The target is a sulfurylase from Myxococcia.

Target sequence: MRTRRWLLGDLVIPQDILDDVDAHAREAYPGESCGLLSGPAGDPRAITSGRRVANLADRYHKLDPETYPRTSKDAYIIDGMLMQRALEDGDAGGVPVKVIYHSHCDCGAYFSKEDQLVAAPDGTPVLPVVYLVTSVRAGGVVDDHKLFVFKDGEWVEGPFLVADRPSMM

Starting nanobody, numbered sequentially: QVQLVESGGGLVQAGGSLRLSCVVSGSVSSFYRMGWYRQAPGKQRELVAAIVTKTITQYVDSVKGRFTISKDNAKKTVYLQMNSLKPEDTADYFCNLLDLDSPNGSVWGQGTQVTVSS

Folding the sequences together gives this model.
Amino acid sequence: MRTRRWLLGDLVIPQDILDDVDAHAREAYPGESCGLLSGPAGDPRAITSGRRVANLADRYHKLDPETYPRTSKDAYIIDGMLMQRALEDGDAGGVPVKVIYHSHCDCGAYFSKEDQLVAAPDGTPVLPVVYLVTSVRAGGVVDDHKLFVFKDGEWVEGPFLVADRPSMM
Amino acid sequence: QVQLVESGGGLVQAGGSLRLSCVVSGSVSSFYRMGWYRQAPGKQRELVAAIVTKTITQYVDSVKGRFTISKDNAKKTVYLQMNSLKPEDTADYFCNLLDLDSPNGSVWGQGTQVTVSS
């Protein structure tokens, strides 16, 4: 049965797209950045576009700090309407969302218990995506990227490659 | 408060079909997963099918090809079309909503009985 094979990781992320992910992390620092990476369903390894998304953690915290005690310093929240539409449009257009990315500020690129609860609230992933975490430090220093996949009941680091794209003529 | 009301259960002969409906009332975010779970006597409750979008669905292996989950966002309703029913499908069927924007978790319906006779 052929399915969403990017769930195994093994992605090829173009250097220019990863550069934009890093730029987004530096621009959002000392808050977390977040966004989406997409690519054709017919080429599971391919990533062809990225989309920056607003991190709503500070807004939710301000409106209801009891329910949302964390801020953009250590959490991210993507607008639900945006996420629903991005998933639907990607699938309908044959270019599904494959990766949700976010940054960690002044700490390593790990998949925290909070990240795991967002991805799999009852122990099983709710979305057919993998997660890219970028570590960004003071001074705009991006020093790590890790891709996290769900395998055998656990979140583990999965493989990916970075490759240059040909220059446009 | 969010409430879930199931309907469409009943008695059907093996090989027959039923369509379950679950209506969501109250205020819910725009990003949620709907699911159908079932519980047969003496067994643990199990996921049968779940849906986030038209193309992001899950099914337990035993119902694949026979059951179809769908949702109508305008009516705030999720459906489970159950075809080629077997006696093993006999259970209480429960609707579940998992709000993906909220840490407050899930809501359950009260259930609807499906009985498949041989």

All structures and outcomes here are computed predictions, not measurements, and real binding may differ.

What does Phe31Tyr/Leu98Tyr do to the starting binder? This variant ranks far lower and is dropped. Originally, Phe31 in CDR1 nestles against the target's Gly80, Met83, Gln84, Leu87 and Leu127, while Leu98 in CDR3 rests on target Pro121. The variant cannot be placed reliably. These largely nonpolar sites may resist extra bulk and hydroxyl groups, though either edit could be responsible.

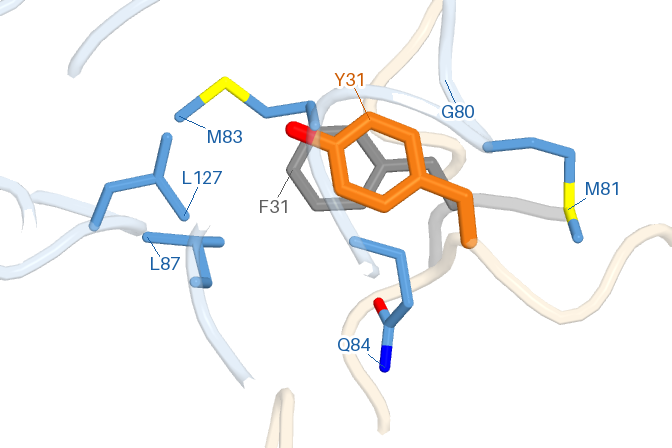
Phe31Tyr is shown with the old side chain gray, the new one orange, and target residues including Met83, Leu87 and Leu127 blue. Each close-up shows one of several predicted models, with close polar atoms joined by dashes; the discussion ignores those that don't recur across predictions.

How does Asn104Arg/Ser106Arg fare in CDR3? It comes out ahead and becomes the best design so far. Neither original residue holds a steady contact. Arg106 now forms a salt bridge with target Asp122, while Arg104 only grazes target Glu66 and Thr67. The charge pair probably outweighs binder Pro103 losing its contact with Thr67.

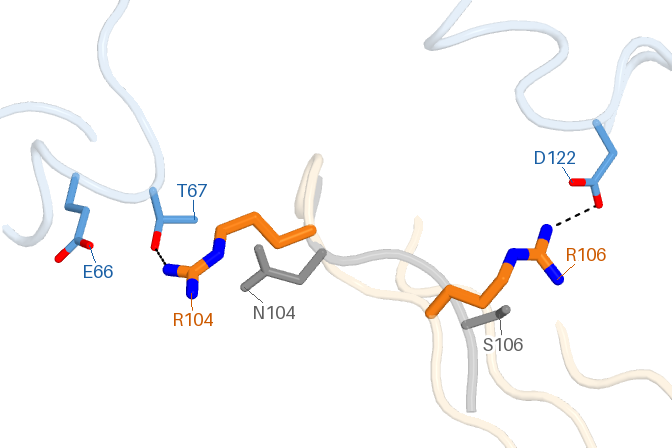
Asn104Arg/Ser106Arg appears with target Glu66, Thr67 and Asp122.

With both arginines kept, what follows from Tyr59Ser/Leu98Phe? The variant falls far behind. Position 59 in CDR2 has no steady contact either way. Phe98 meets target Pro121 as leucine does, but binder Arg106 loses its salt bridge, suggesting that the ring disturbs the surrounding fit.

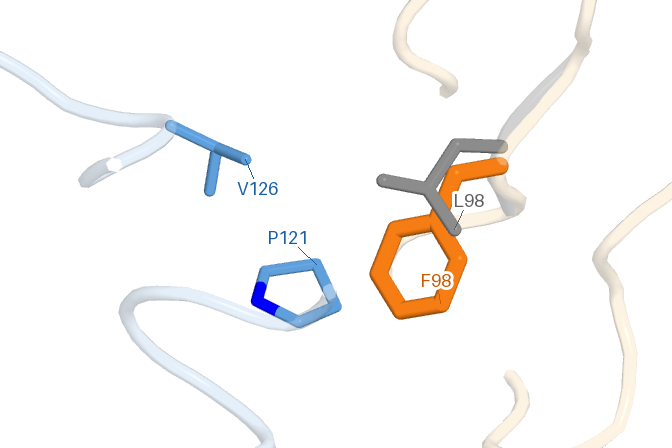
Leu98Phe is drawn beside target Pro121 and Val126.

Where does Thr55Lys/Leu100Tyr rank? Far lower than the best design so far. Thr55 in CDR2 has a backbone hydrogen bond with target Arg4 and another hydrogen bond with target Asp91, while Leu100 in CDR3 lies against target Val126. Lysine might seem a natural partner for aspartate, but the variant has no dependable docking arrangement, leaving the cause unclear.

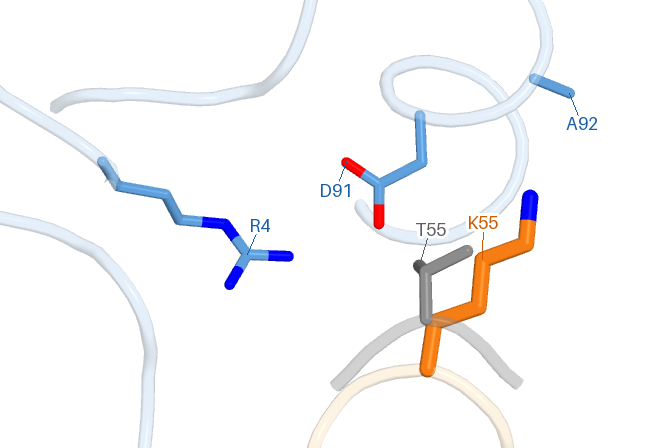
Thr55Lys is shown with target Arg4, Asp91 and Ala92.

What about Ser30Arg/Thr55Met? It comes out far behind in the prediction. Ser30 in CDR1 sits against target Met81, whereas arginine merely brushes target Gly80. Met55 keeps the backbone bond with target Arg4 but loses the hydrogen bond to Asp91, so threonine's hydroxyl may matter.

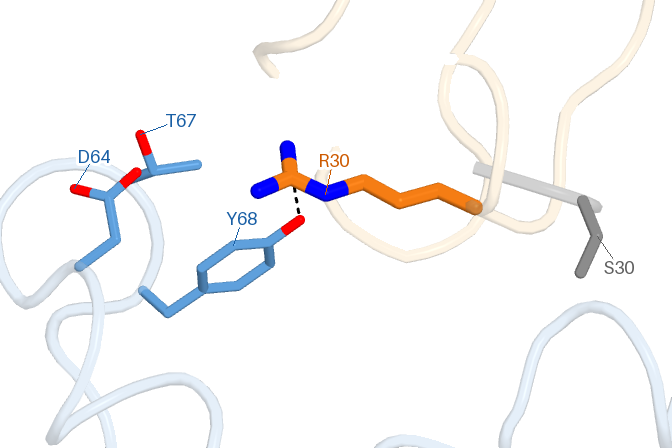
Ser30Arg appears with target Asp64, Thr67 and Tyr68, with the old binder overlaid on the new pose.

Does Ser30Gly/Asp101Ser change the ranking? It comes out about level and is not kept. Gly30 loosens the contact with target Met81, and Ser101 in CDR3 gives up a backbone hydrogen bond with target Tyr68. Binder Val52 gains one with target Gln84, perhaps compensating.

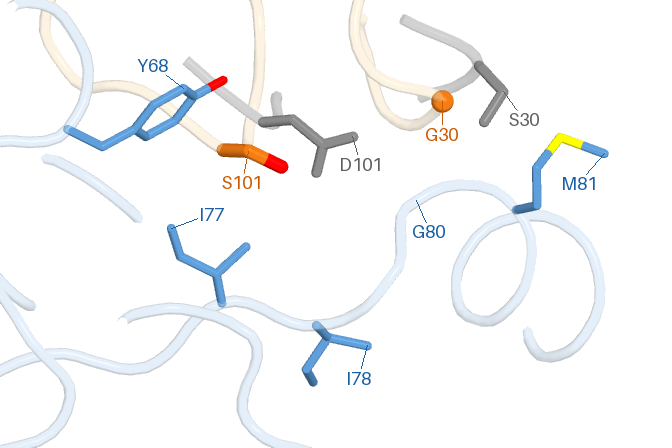
Ser30Gly/Asp101Ser is drawn with target Tyr68, Ile77, Ile78, Gly80 and Met81.

How does the binder respond to Phe31His/Ile56Phe? It ranks far lower, with no trustworthy placement on the target. Ile56 in CDR2 normally touches target Leu87 and Pro128, sharing Leu87 with binder Phe31. A more polar ring at 31 or a bulkier group at 56 could spoil this hydrophobic cluster.

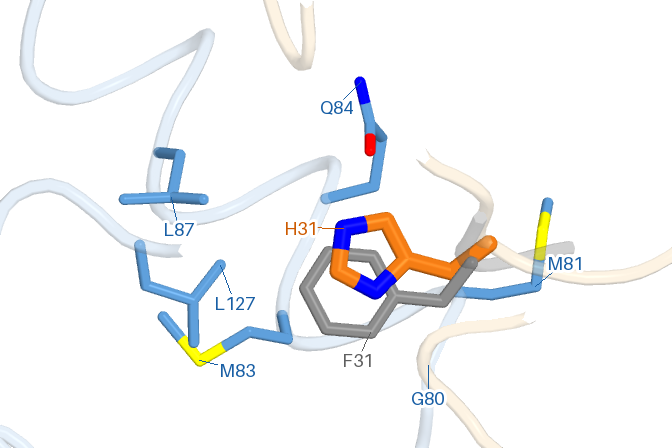
Phe31His is shown among target residues including Met83, Gln84, Leu87 and Leu127.

What happens with Ser29Pro/Ser102Asn? The variant ranks higher, and both edits carry forward. In CDR3, Ser102 contacts target Tyr68, and asparagine reaches Thr67 as well. Position 29 has no steady contact, though proline may stiffen CDR1. Elsewhere the binder gains hydrogen bonds with target Gln84 and Pro125 and packing against Leu117, while losing its backbone bond with Tyr68.

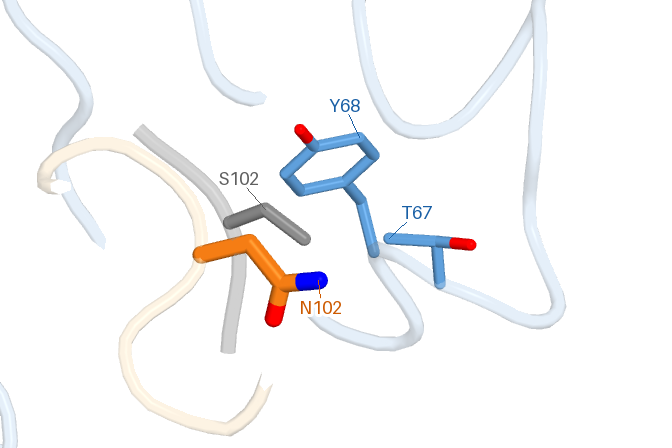
Ser102Asn appears beside target Thr67 and Tyr68.

How does Pro29Ser/Asn102Leu compare? It comes out behind the best design so far. Leu102 stays on target Tyr68 and adds a backbone hydrogen bond there, but leaves Thr67. Binder Pro103 also shifts from target Leu117 and Val118 to Tyr68. Ser29 makes no steady contact, so the cost may lie in a looser CDR1 or the rearranged CDR3.

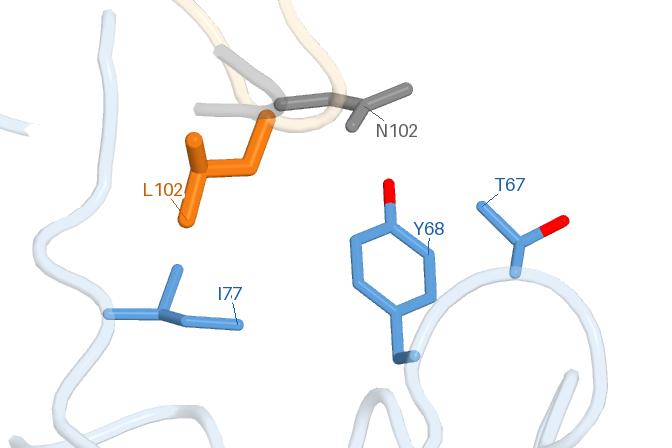
Asn102Leu is drawn with target Thr67, Tyr68 and Ile77.

What is the effect of Thr53Asn/Pro103Tyr? The design ranks lower. Asn53 in CDR2 preserves threonine's contact with target Glu88. Pro103, however, fits against target Leu117 and Val118, and tyrosine finds no lasting partner. The compact proline ring probably suits this nonpolar helix surface better.

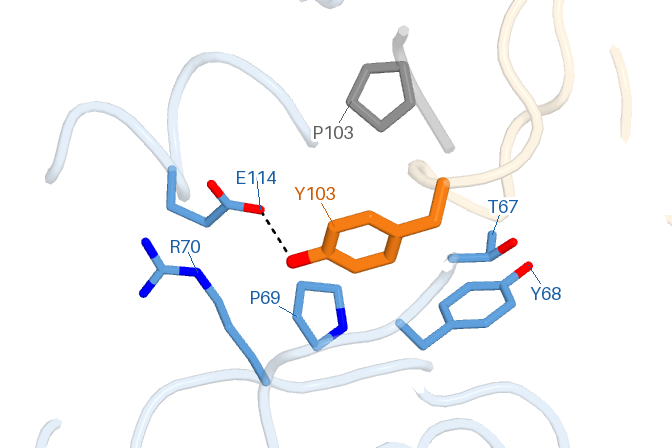
Pro103Tyr is shown with target residues including Tyr68, Pro69 and Glu114, with the old binder overlaid on the new pose.

Where does Phe31Leu/Ile56Met land? Far behind in the prediction. Met56 retains isoleucine's contacts with target Leu87 and Pro128. Leu31 keeps target Gly80 and Met83 but no longer reaches Gln84, Leu87 or Leu127. This suggests that the site needs phenylalanine's breadth as well as its hydrophobicity, although the two edits are not separated.

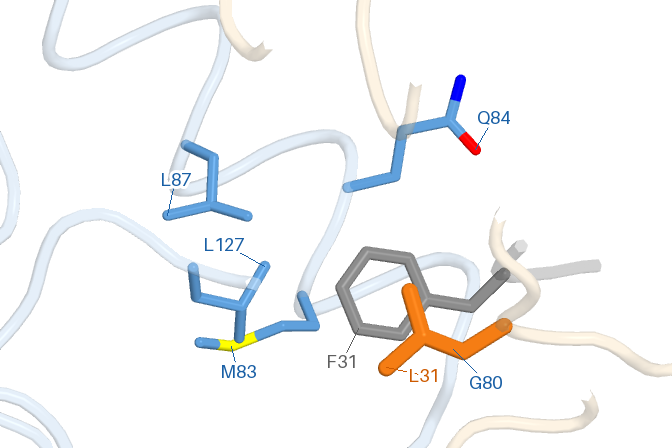
Phe31Leu appears with target Gly80, Met83, Gln84, Leu87 and Leu127.

What comes of Lys54Glu/Asp101Val? It comes out ahead, making it the best design so far. Position 54 in CDR2 has no steady contact with either charge. Asp101 only skims a largely nonpolar target patch including Tyr60, Ile77 and Ile78, whereas valine settles against Tyr60. Removing a charge there plausibly helps, even as binder Val52 loses its bond with target Gln84, but Glu54 may also contribute.

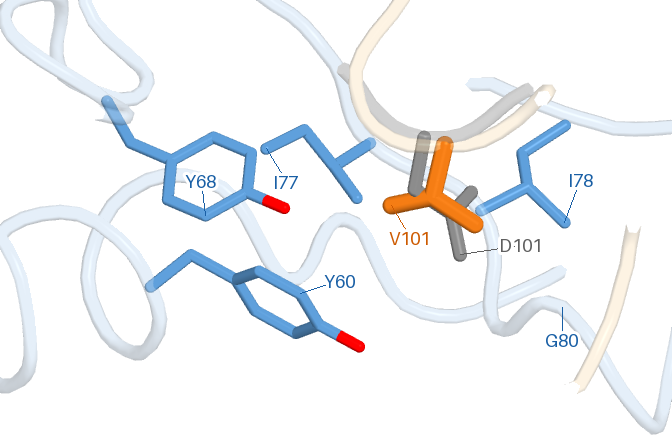
Asp101Val is drawn with target Tyr60, Tyr68, Ile77, Ile78 and Gly80.

How does Gln58Asn/Arg104Asn perform? It ranks about the same and is set aside. Binder position 58 hardly meets the target either way. Arg104 by now has a salt bridge with target Glu114 and leans on Leu117, and asparagine loses both. New contacts between binder Ser30 and target Met81 may offset this and other CDR3 losses.

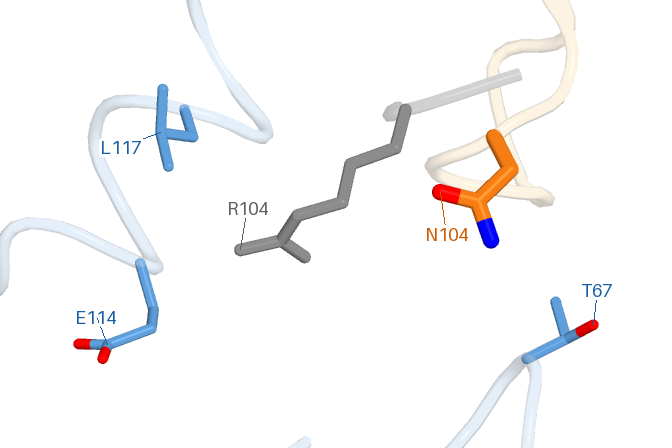
Arg104Asn is shown with target Thr67, Glu114 and Leu117.

What does Thr53Leu/Thr55Ile do in CDR2? It puts the design far behind. Leu53 moves from target Glu88 to Gly80, Met83 and Gln84, while Ile55 abandons the hydrogen bonds with target Arg4 and Asp91 for Gln84, Leu87 and Glu88. Binder Phe31 loses Gln84 and Leu87, so the greasier loop appears to intrude on its site.

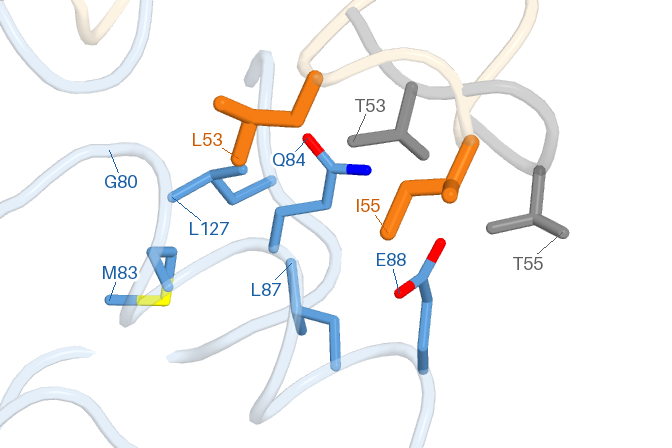
Thr53Leu/Thr55Ile appears with target residues including Gln84, Leu87 and Glu88, with the old binder overlaid on the new pose.

How does Leu100Tyr/Val101Pro fare? This variant ranks lower. Position 100 trades target Val126 for Leu127, and position 101 trades target Tyr60 for Ile77. A larger ring beside a constrained backbone may pull CDR3 away from better partners.

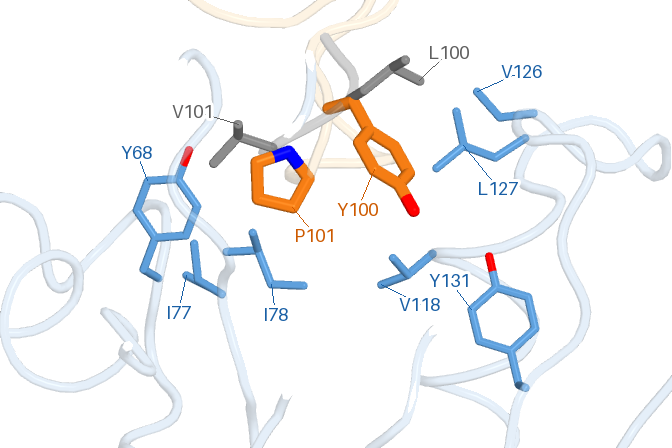
Leu100Tyr/Val101Pro is drawn with target residues including Ile77, Val126 and Leu127.

The best design overall carries Ser29Pro/Lys54Glu/Asp101Val/Ser102Asn/Asn104Arg/Ser106Arg. It ranks far higher than the start, and its interface is predicted with confidence.

Final sequence: QVQLVESGGGLVQAGGSLRLSCVVSGSVPSFYRMGWYRQAPGKQRELVAAIVTETITQYVDSVKGRFTISKDNAKKTVYLQMNSLKPEDTADYFCNLLDLVNPRGRVWGQGTQVTVSS

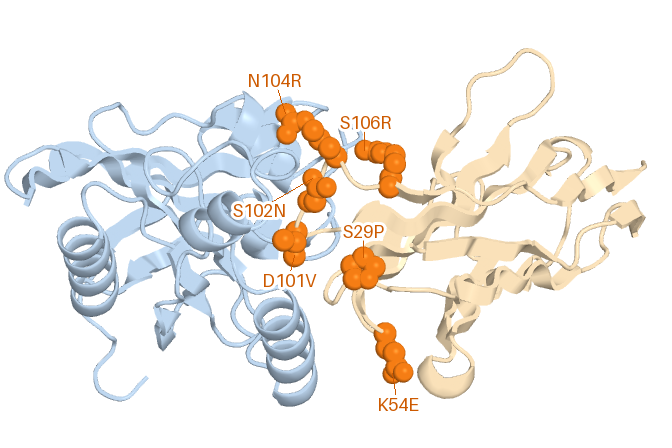
The final complex shows the target in pale blue, the binder in pale orange and the changed side chains as orange spheres.

Against this target, the predictions favor a closely fitted hydrophobic core: Phe31 spanning target Met83, Leu87 and Leu127, Ile56 on target Leu87 and Pro128, and Leu98 and Leu100 on target Pro121 and Val126. Compact nonpolar residues extend it, with Val101 on target Tyr60 and Pro103 on target Leu117 and Val118.

Around that core they favor small polar side chains: Thr55 bonding with target Arg4 and Asp91, Thr53 beside target Glu88, and Asn102 against target Thr67 and Tyr68. Target Asp122 is best met by positive charge and hydrogen bonding, supplied by binder Arg33, Arg106 and framework Tyr37, while the salt bridge from binder Arg104 seems dispensable.

Because the edits come in pairs, lessons about single positions remain inferences. With that caution, the predictions argue against shrinking Phe31 or making it more polar, replacing Thr55 with larger residues lacking a hydroxyl, and putting aromatic rings at binder positions 56, 98, 100 or 103.